# Design review: a nanobody against a Kordiimonas Lrp/AsnC family transcriptional regulator

Target sequence: MSSGDSIDNKILALLRENARMPLTEISKRINRSRTAVQARIHKLETTGVIKGYTILQTPYESDQITAIITVYLHERLSPEGVVDELKQLPEIRTCYQVSGDADLVIEIAQVAHDRIQEICKMLWDHENVRLTETVFIMNSLINN

Starting nanobody sequence: EVQLVESGGGLVQAGGSLRLSCVASGITVSGRKMAWYRQPPGNERDWVATIGKKKIYYADSVKGRFTVSRDNAKNTLYLQMNSLEPEDTATYYCWDQYNQIWGQGTLVTVSS

Structure prediction before any mutation:
């Protein structure tokens, strides 16, 4: 975000703090009319700066991320086959293509230990996978 | 029970050739992704080559000098090593990643 659009940045900061903040409170804090705030929020939504709203809830045990798998590929620039298989698995929350020695970093929701092993075996069976490393998350220390 | 047994290591002069064998039991090598690794003295294991279902991949350090193949009738994986250099000195292991099984290793020493 650029410093040249400071009103939009203030609105975004307030909405990050409380997405249910009334327009009247936002207007008061940034010293703009309710109509001006509403128009700016609408523009942020329609241009895709605000992609949507969600809630933070007490997660079900099965929703917590409990394992990270790092994947090393033979053909680093061609991850598509592996990624396509990962897309089919509901336990995969995130798959990052990363810089450095590794190629993919996968975050896995909490599932039975046997299921993580099944995911690893699927990866190991894939032609393009050279190596995987699995770490289990012991604690989540920062959860912004 | 999966077991991998490497053989064919020995002492060879620089520029020479050597063929390593990995005999498998409890699995079938045909169509299976298998790999060769090596561990130089005092160092960690390094990846050498992978033979997959369709493709064979080599580490840059051995590409053009080493060839992986398999003999399905003998259930054996081979590593043909040509133009050997002293830096190729290591204990060589075959690996079945699916079962997480290593062989016992075979020592290759390349003298100058």
């Amino acid at each position: 975000m650029s410093s040249g659009d400071s009103i939009d940045n203030k609105i975004l900061a307030l909405l990050r703090e409380n997405a249910r903040m009334p327009l009247t409170e936002i207007s008061k804090r940034i010293n703009r009319s309710r109509t001006a705030v509403q128009a700016r929020i609408h523009k942020l939504e329609t241009t895709g700066v605000i992609k949507g709203y969600t809630i933070l809830q007490t997660p079900y045990e099965s929703d917590q991320i409990t394992a990270i798998i790092t994947v090393y590929l033979h053909e680093r620039l061609s991850p598509e086959g592996v990624v396509d298989e990962l897309k089919q698995l509901p336990e995969i929350r995130t798959c990052y293509q990363v810089s450095g020695d590794a190629d993919l970093v996968i975050e896995i929701a909490q599932v039975a230990h046997d299921r993580i092993q099944e995911i690893c075996k699927m990866l190991w069976d894939h032609e393009n996978v050279r190596l995987t490393e699995t770490v289990f998350i012991m604690n989540s220390l920062i959860n912004n | 029970e999966v077991q991998l047994v490497e053989s064919g290591g020995g002492l060879v002069q620089a520029g020479g050739s050597l063929r390593l064998s990995c005999v498998a039991s409890g699995i079938t090598v045909s169509g299976r992704k298998m790999a060769w690794y090596r561990q130089p003295p005092g160092n960690e294991r390094d990846w050498v080559a992978t033979i997959g279902k369709k493709k064979i991949y080599y580490a840059d350090s051995v590409k053009g000098r080493f060839t992986v193949s398999r003999d399905n009738a003998k259930n054996t994986l081979y590593l043909q090593m040509n133009s050997l250099e002293p830096e190729d000195t290591a204990t060589y292991y075959c690996w079945d990643q699916y079962n997480q099984i290593w062989g016992q290793g075979t020592l290759v020493t390349v003298s100058s």

The site on this Lrp/AsnC regulator spans a helix carrying Lys121, Trp124 and Asp125, the following loop with His126, Glu127 and Val129, the strand residue Arg130, and another loop bearing His74 and Glu75. Numbering is sequential along each chain and follows no antibody scheme.

In the starting binder, CDR1 hydrogen-bonds to the target backbone where the helix ends, CDR2 reaches both loops, and CDR3 lies against the helix. The binder's framework Trp47 rests on target His74 and Arg130. All structures and binding outcomes here are computed, with no measurements behind them. Each mutant is built from and compared with the working design, the best one up to that point.

## Mutant 1

When Lys53 to Arg is introduced into CDR2, predicted binding holds about steady. Arginine keeps the salt bridge to target Asp125 and the backbone hydrogen bond to target Glu127, and adds a bond to the Asp125 backbone. Binder Trp95 also meets target Leu131. These additions bring no clear benefit, so Lys53 stays.

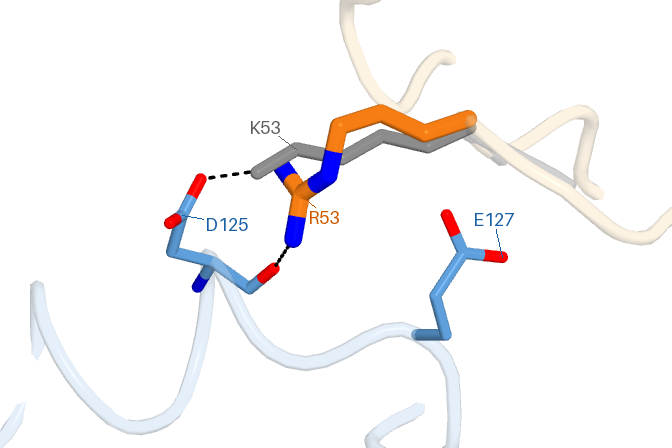
Lys53 to Arg beside target Asp125 and Glu127, with the old side chain gray, the new one orange and target residues blue. Only one of the repeated predictions is pictured each time, with dashes for its possible hydrogen bonds; some don't hold up in repeat predictions, and the text doesn't count them.

## Mutant 2

Thr50 to Ser in CDR2, compared with the working design, is predicted to reduce affinity. Threonine packs against target His74 and hydrogen-bonds to it, whereas serine hardly reaches it. The missing methyl group probably matters, and new packing by binder Lys33 does not compensate. Thr50 stays.

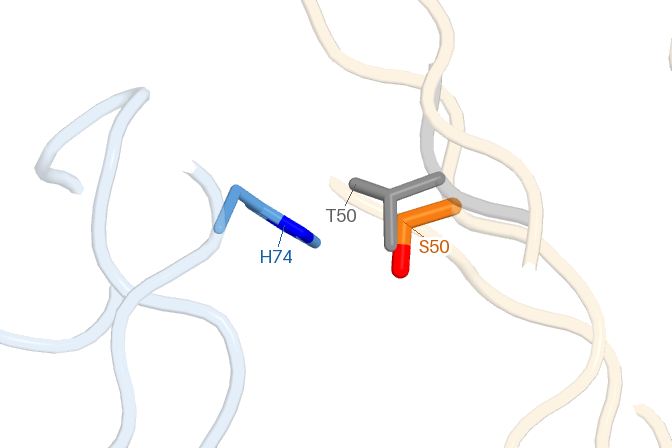
Thr50 to Ser beside target His74.

## Mutant 3

If we introduce Lys53 to Leu in CDR2 and Tyr98 to Phe in CDR3, we expect looser binding. Leucine cannot form the salt bridge to target Asp125, and phenylalanine removes the hydroxyl from a ring lying against target Lys121. The mutant cannot be placed reliably, leaving the cause open, and both substitutions are dropped.

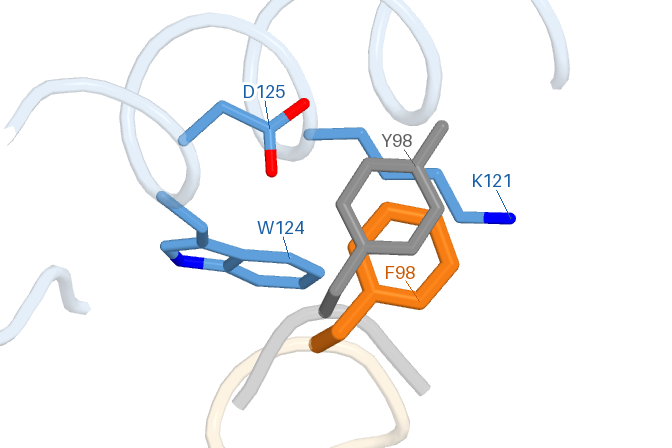
Tyr98 to Phe near target Lys121, Trp124 and Asp125.

## Mutant 4

Predicted binding strength for Tyr57 to Arg in CDR2 is far lower than for the working design. Tyrosine covers target His74 and Glu75 and hydrogen-bonds to the latter. Arginine might seem a natural partner for glutamate, but no dependable complex emerges, suggesting that charge cannot replace the ring. Tyr57 stays.

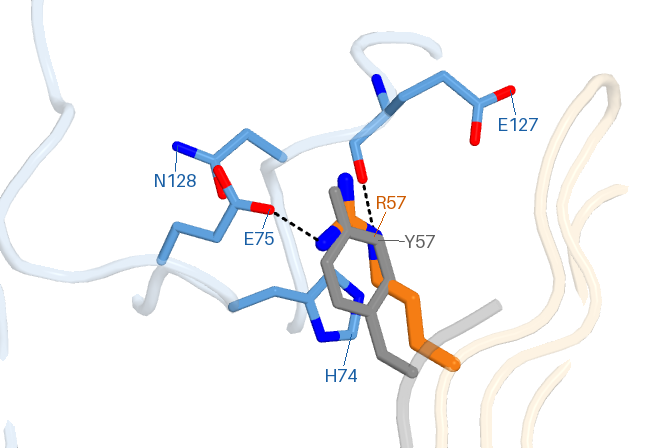
Tyr57 to Arg near target His74, Glu75 and Glu127.

## Mutant 5

When Gly52 to Thr and Lys54 to Thr enter CDR2, predicted binding improves. Previously, Gly52 only grazes target Glu127 and Lys54 bonds to it through the backbone. Now both threonines pack against it and hydrogen-bond to it, while binder Lys53 loses its links to target Asp125 and Glu127. Short hydroxyl-bearing side chains plausibly suit this carboxylate, though neither earns separate credit. Both join the working design.

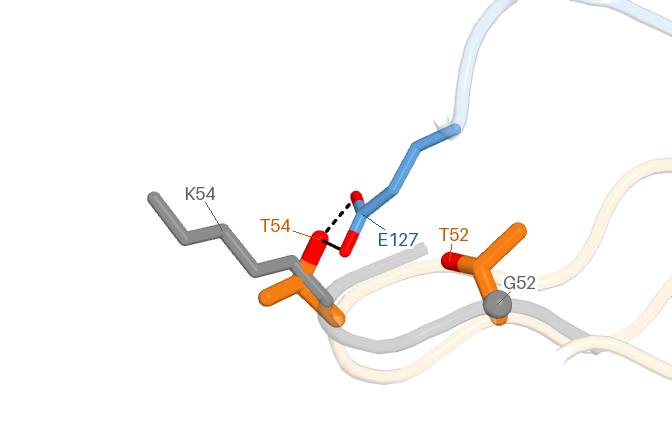
Gly52 to Thr and Lys54 to Thr beside target Glu127.

## Mutant 6

Tyr57 to Phe with Gln97 to Arg is predicted to reduce affinity sharply. Phenylalanine lacks the hydroxyl for bonding to target Glu75. In CDR3, arginine replaces a glutamine that touches target Trp124 and bonds to the target's Arg130 backbone. The new binding geometry is uncertain, so blame cannot be divided, and the pair is set aside.

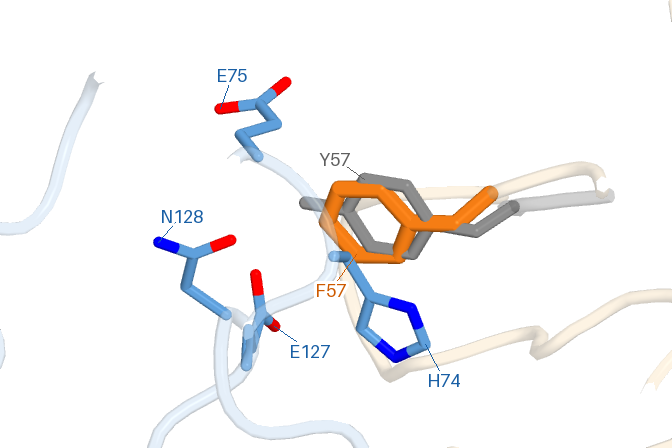
Tyr57 to Phe near target His74, Glu75 and Glu127.

## Mutant 7

If we introduce Thr52 to Glu and Tyr98 to Glu, we expect much looser binding. The original residues contact target Glu127 and Lys121, respectively. Repulsion from target Glu127 and Asp125 is plausible, although there is no trustworthy pose to confirm it. Neither substitution is kept.

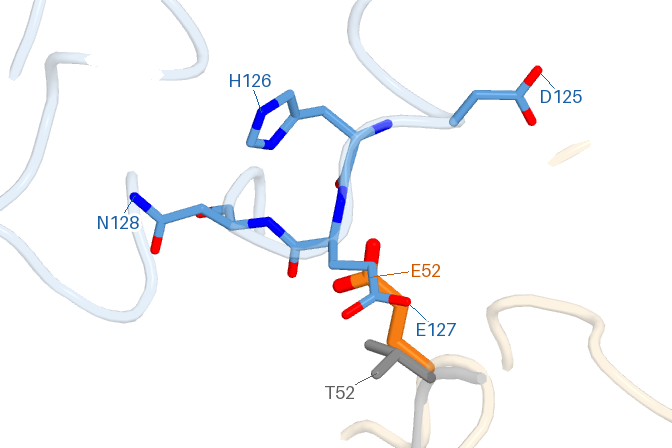
Thr52 to Glu, overlaid on the earlier design's pose, near target Asp125, His126 and Glu127.

## Mutant 8

Computed binding strength for Thr54 to Glu with Tyr98 to Arg is lower than for the working design. Arg98 trades packing against target Lys121 for a salt bridge to target Asp125. However, Glu54 loses threonine's hold on target Glu127, perhaps through charge repulsion, and binder Tyr57 loses its hydrogen bond to target Glu75. The pair is dropped.

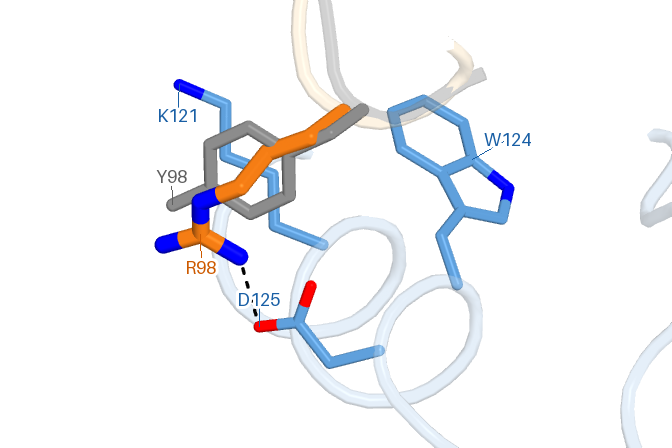
Tyr98 to Arg near target Lys121, Trp124 and Asp125.

## Mutant 9

When Gln97 to Lys and Tyr98 to Arg enter CDR3, predicted binding declines steeply. Neutral residues lying against target Trp124 and Lys121 become flexible cations, which may fit this helix poorly. The modelled complex is too uncertain to say more, and the working design stands.

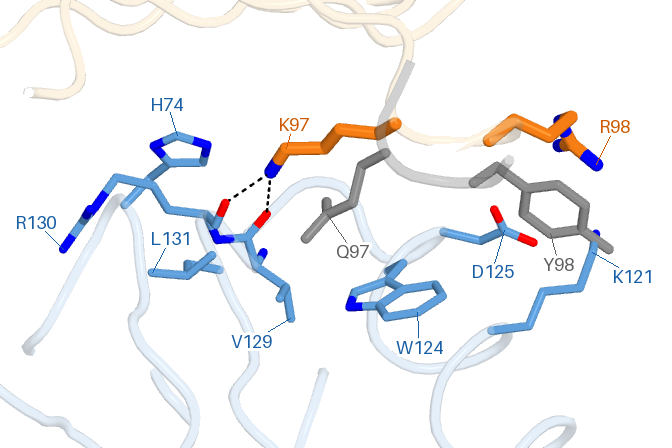
Gln97 to Lys and Tyr98 to Arg near target Lys121, Trp124, Asp125 and Arg130.

## Mutant 10

Lys55 to Arg in CDR2 with Gln97 to Thr is predicted to reduce affinity greatly. Arg55 preserves the salt bridge to target Glu75, but Thr97 scarcely reaches target Trp124 and loses the bond to the target's Arg130 backbone. The shorter residue at 97 is a possible cause, though it is not tested alone. Neither is kept.

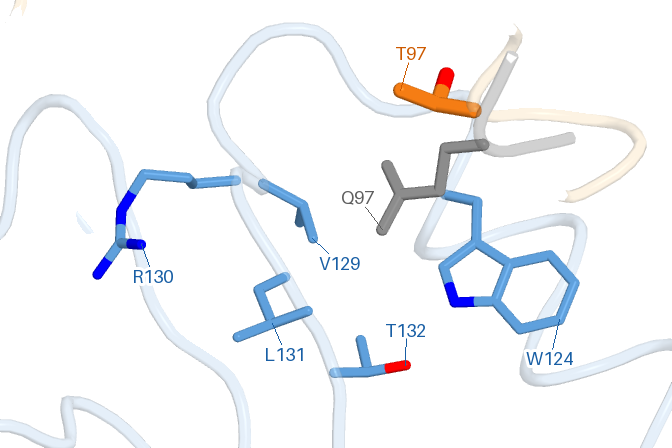
Gln97 to Thr near target Trp124, Val129 and Arg130.

## Mutant 11

If we introduce Tyr98 to Arg and Gln100 to Lys, we expect much looser binding. These CDR3 positions originally rest against target Lys121 and Trp124, and their replacements cannot be located with confidence. Added positive charge near target Lys121 may again be unfavorable. Both are discarded.

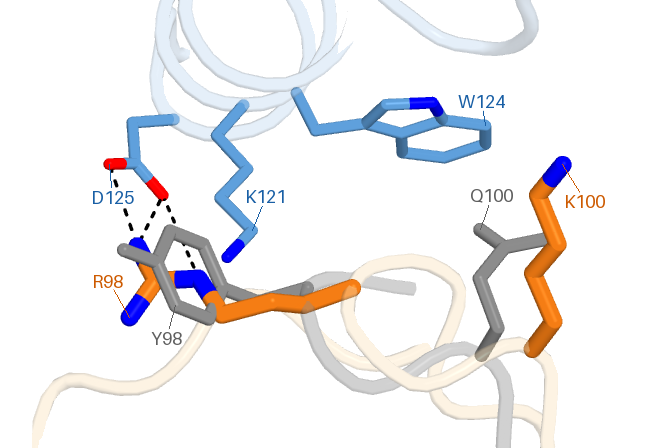
Tyr98 to Arg and Gln100 to Lys near target Lys121, Trp124 and Asp125.

## Mutant 12

Predicted binding strength for Tyr57 to Leu with Tyr98 to Phe is far below that of the working design. Leucine removes the flat ring over target His74 and Glu75, while phenylalanine removes a hydroxyl from the partner of target Lys121. No reliable structure distinguishes these effects, and both tyrosines stay.

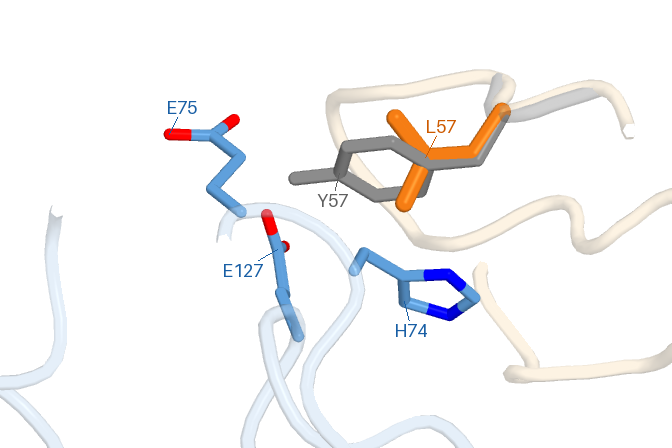
Tyr57 to Leu, overlaid on the earlier design's pose, near target His74, Glu75 and Glu127.

## Mutant 13

When Lys33 to Asn is introduced into CDR1, predicted binding improves. Lysine hydrogen-bonds to the target backbone at Trp124, His126 and Val129. Asparagine gives up Val129, but binder Gln97 now bonds to the backbone of target Trp124 and Val129, and binder Thr54 gains a backbone hydrogen bond to target Glu127. The compact amide may let its neighbors settle around the helix end. Asn33 is carried forward.

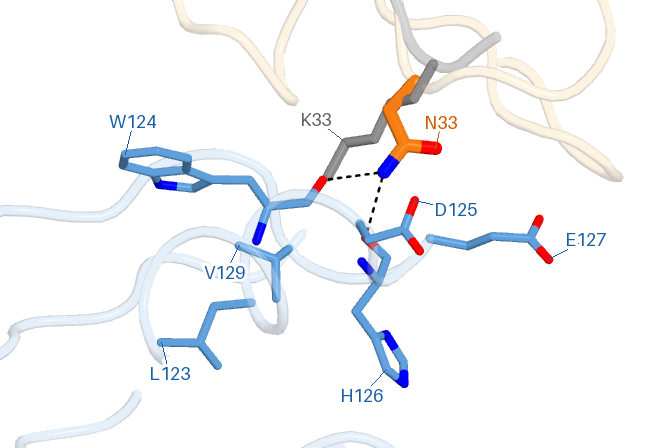
Lys33 to Asn near target Trp124, His126 and Val129.

## Mutant 14

Gln100 to Tyr, compared with the working design, is predicted to reduce affinity sharply. Glutamine lies against target Trp124, where an aromatic ring could in principle stack. No convincing bound arrangement results, possibly because the ring is too bulky. Gln100 stays.

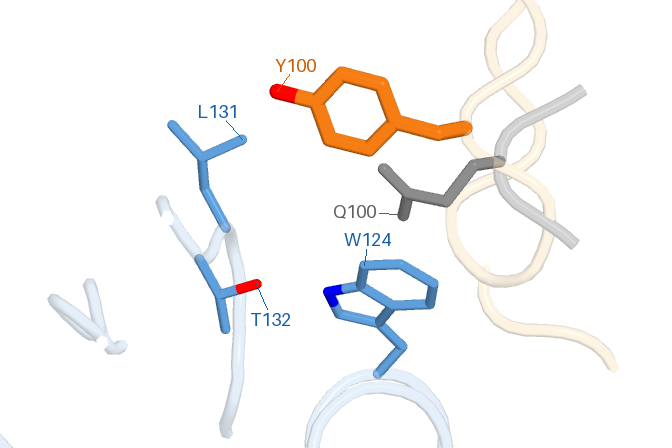
Gln100 to Tyr near target Trp124, Leu131 and Thr132.

## Mutant 15

If we introduce Tyr57 to Phe and, in CDR3, Trp95 to Phe, we expect tighter binding. Phe57 still covers target His74 and Glu75, without the hydrogen bond. Trp95 only brushes target Arg130, and Phe95 makes no persistent target contact. These contacts do not explain the gain, but the hydroxyl at 57 appears dispensable here. Both substitutions are carried forward.

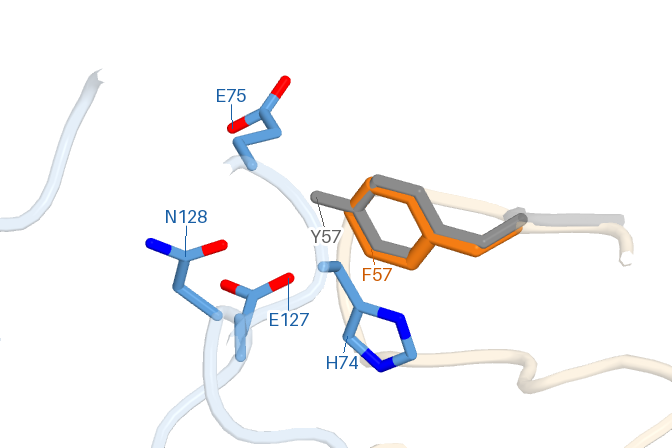
Tyr57 to Phe near target His74, Glu75 and Glu127.

## Mutant 16

Modelled binding strength for Thr52 to Gly with Gln97 to Arg is far lower than for the working design. Arg97 keeps glutamine's contacts and adds a bond to the target's His126 backbone. Gly52 largely releases target Glu127, and binder Thr54 stops packing there, although binder Lys55 gains contact with it and binder Thr50 bonds to target His74. Losing the threonine packing or burying arginine's charge could each be costly. Neither substitution is kept.

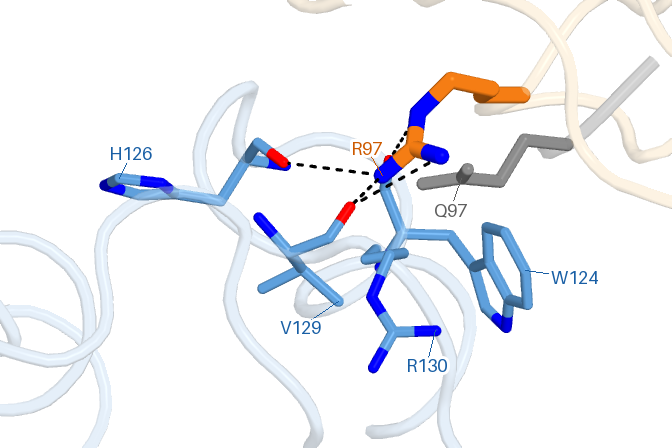
Gln97 to Arg near target Trp124, His126, Val129 and Arg130.

## Mutant 17

When Thr50 to Tyr is introduced, predicted binding declines steeply. Threonine fits against target His74, whereas the tyrosine mutant has no well-defined placement. Together with the serine result, this suggests a space suited to a small, branched side chain. Thr50 stays.

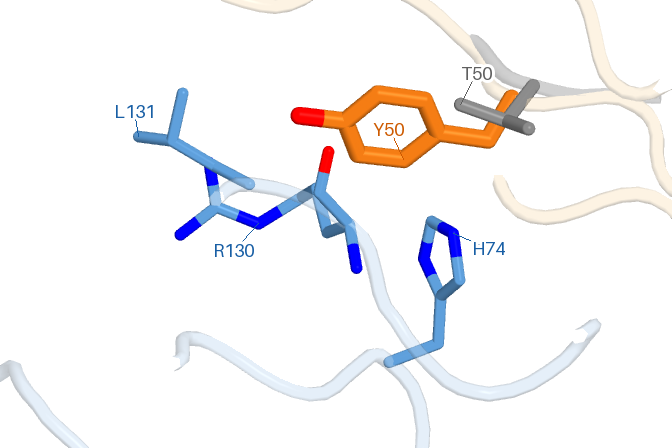
Thr50 to Tyr, overlaid on the earlier design's pose, near target His74, Arg130 and Leu131.

## Mutant 18

Phe57 to Ile is predicted to reduce affinity greatly. Isoleucine retains contact with target His74 but loses target Glu75, suggesting that a flat ring is needed to span both. Phe57 stays.

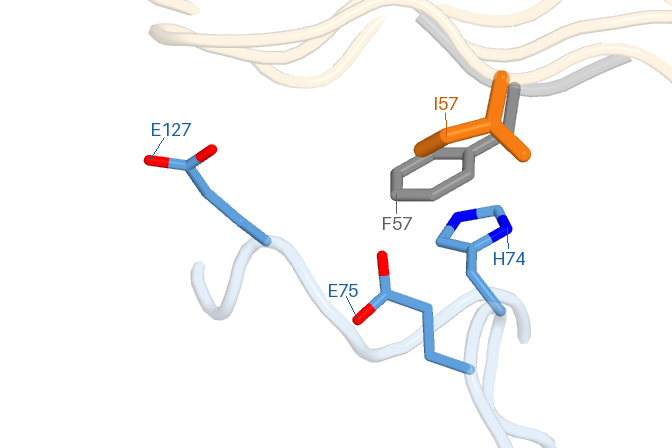
Phe57 to Ile near target His74, Glu75 and Glu127.

## The final design and what the target favors

Mutant 15 is the best overall, with a confidently modelled interface and far better predicted binding than the start. It carries Lys33 to Asn, Gly52 to Thr, Lys54 to Thr, Tyr57 to Phe and Trp95 to Phe.

Final sequence: EVQLVESGGGLVQAGGSLRLSCVASGITVSGRNMAWYRQPPGNERDWVATITKTKIFYADSVKGRFTVSRDNAKNTLYLQMNSLEPEDTATYYCFDQYNQIWGQGTLVTVSS

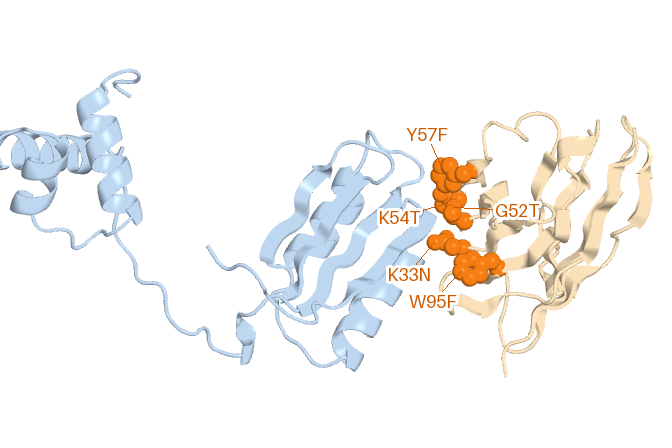
The final complex, with the target pale blue, the binder pale orange and side chains that differ from the start as orange spheres.

The predictions favor compact, neutral hydrogen-bonding residues around the target's helix end and adjoining loop: binder Asn33 and Gln97 against the backbone, and binder Thr52 and Thr54 together around target Glu127. At target His74 and Glu75, they favor threonine at binder position 50 and an aromatic ring at 57, alongside the retained packing of binder Trp47 and salt bridge of binder Lys55. Along the helix, they favor keeping binder Tyr98 against target Lys121 and Asp125, and binder Gln100 against target Trp124.

They argue against serine or tyrosine at binder position 50, nonaromatic residues at 57, and tyrosine at 100. Glutamate at 52 or 54 and positive charges at 97, 98 or 100 also look worth avoiding, although that evidence comes only from paired substitutions.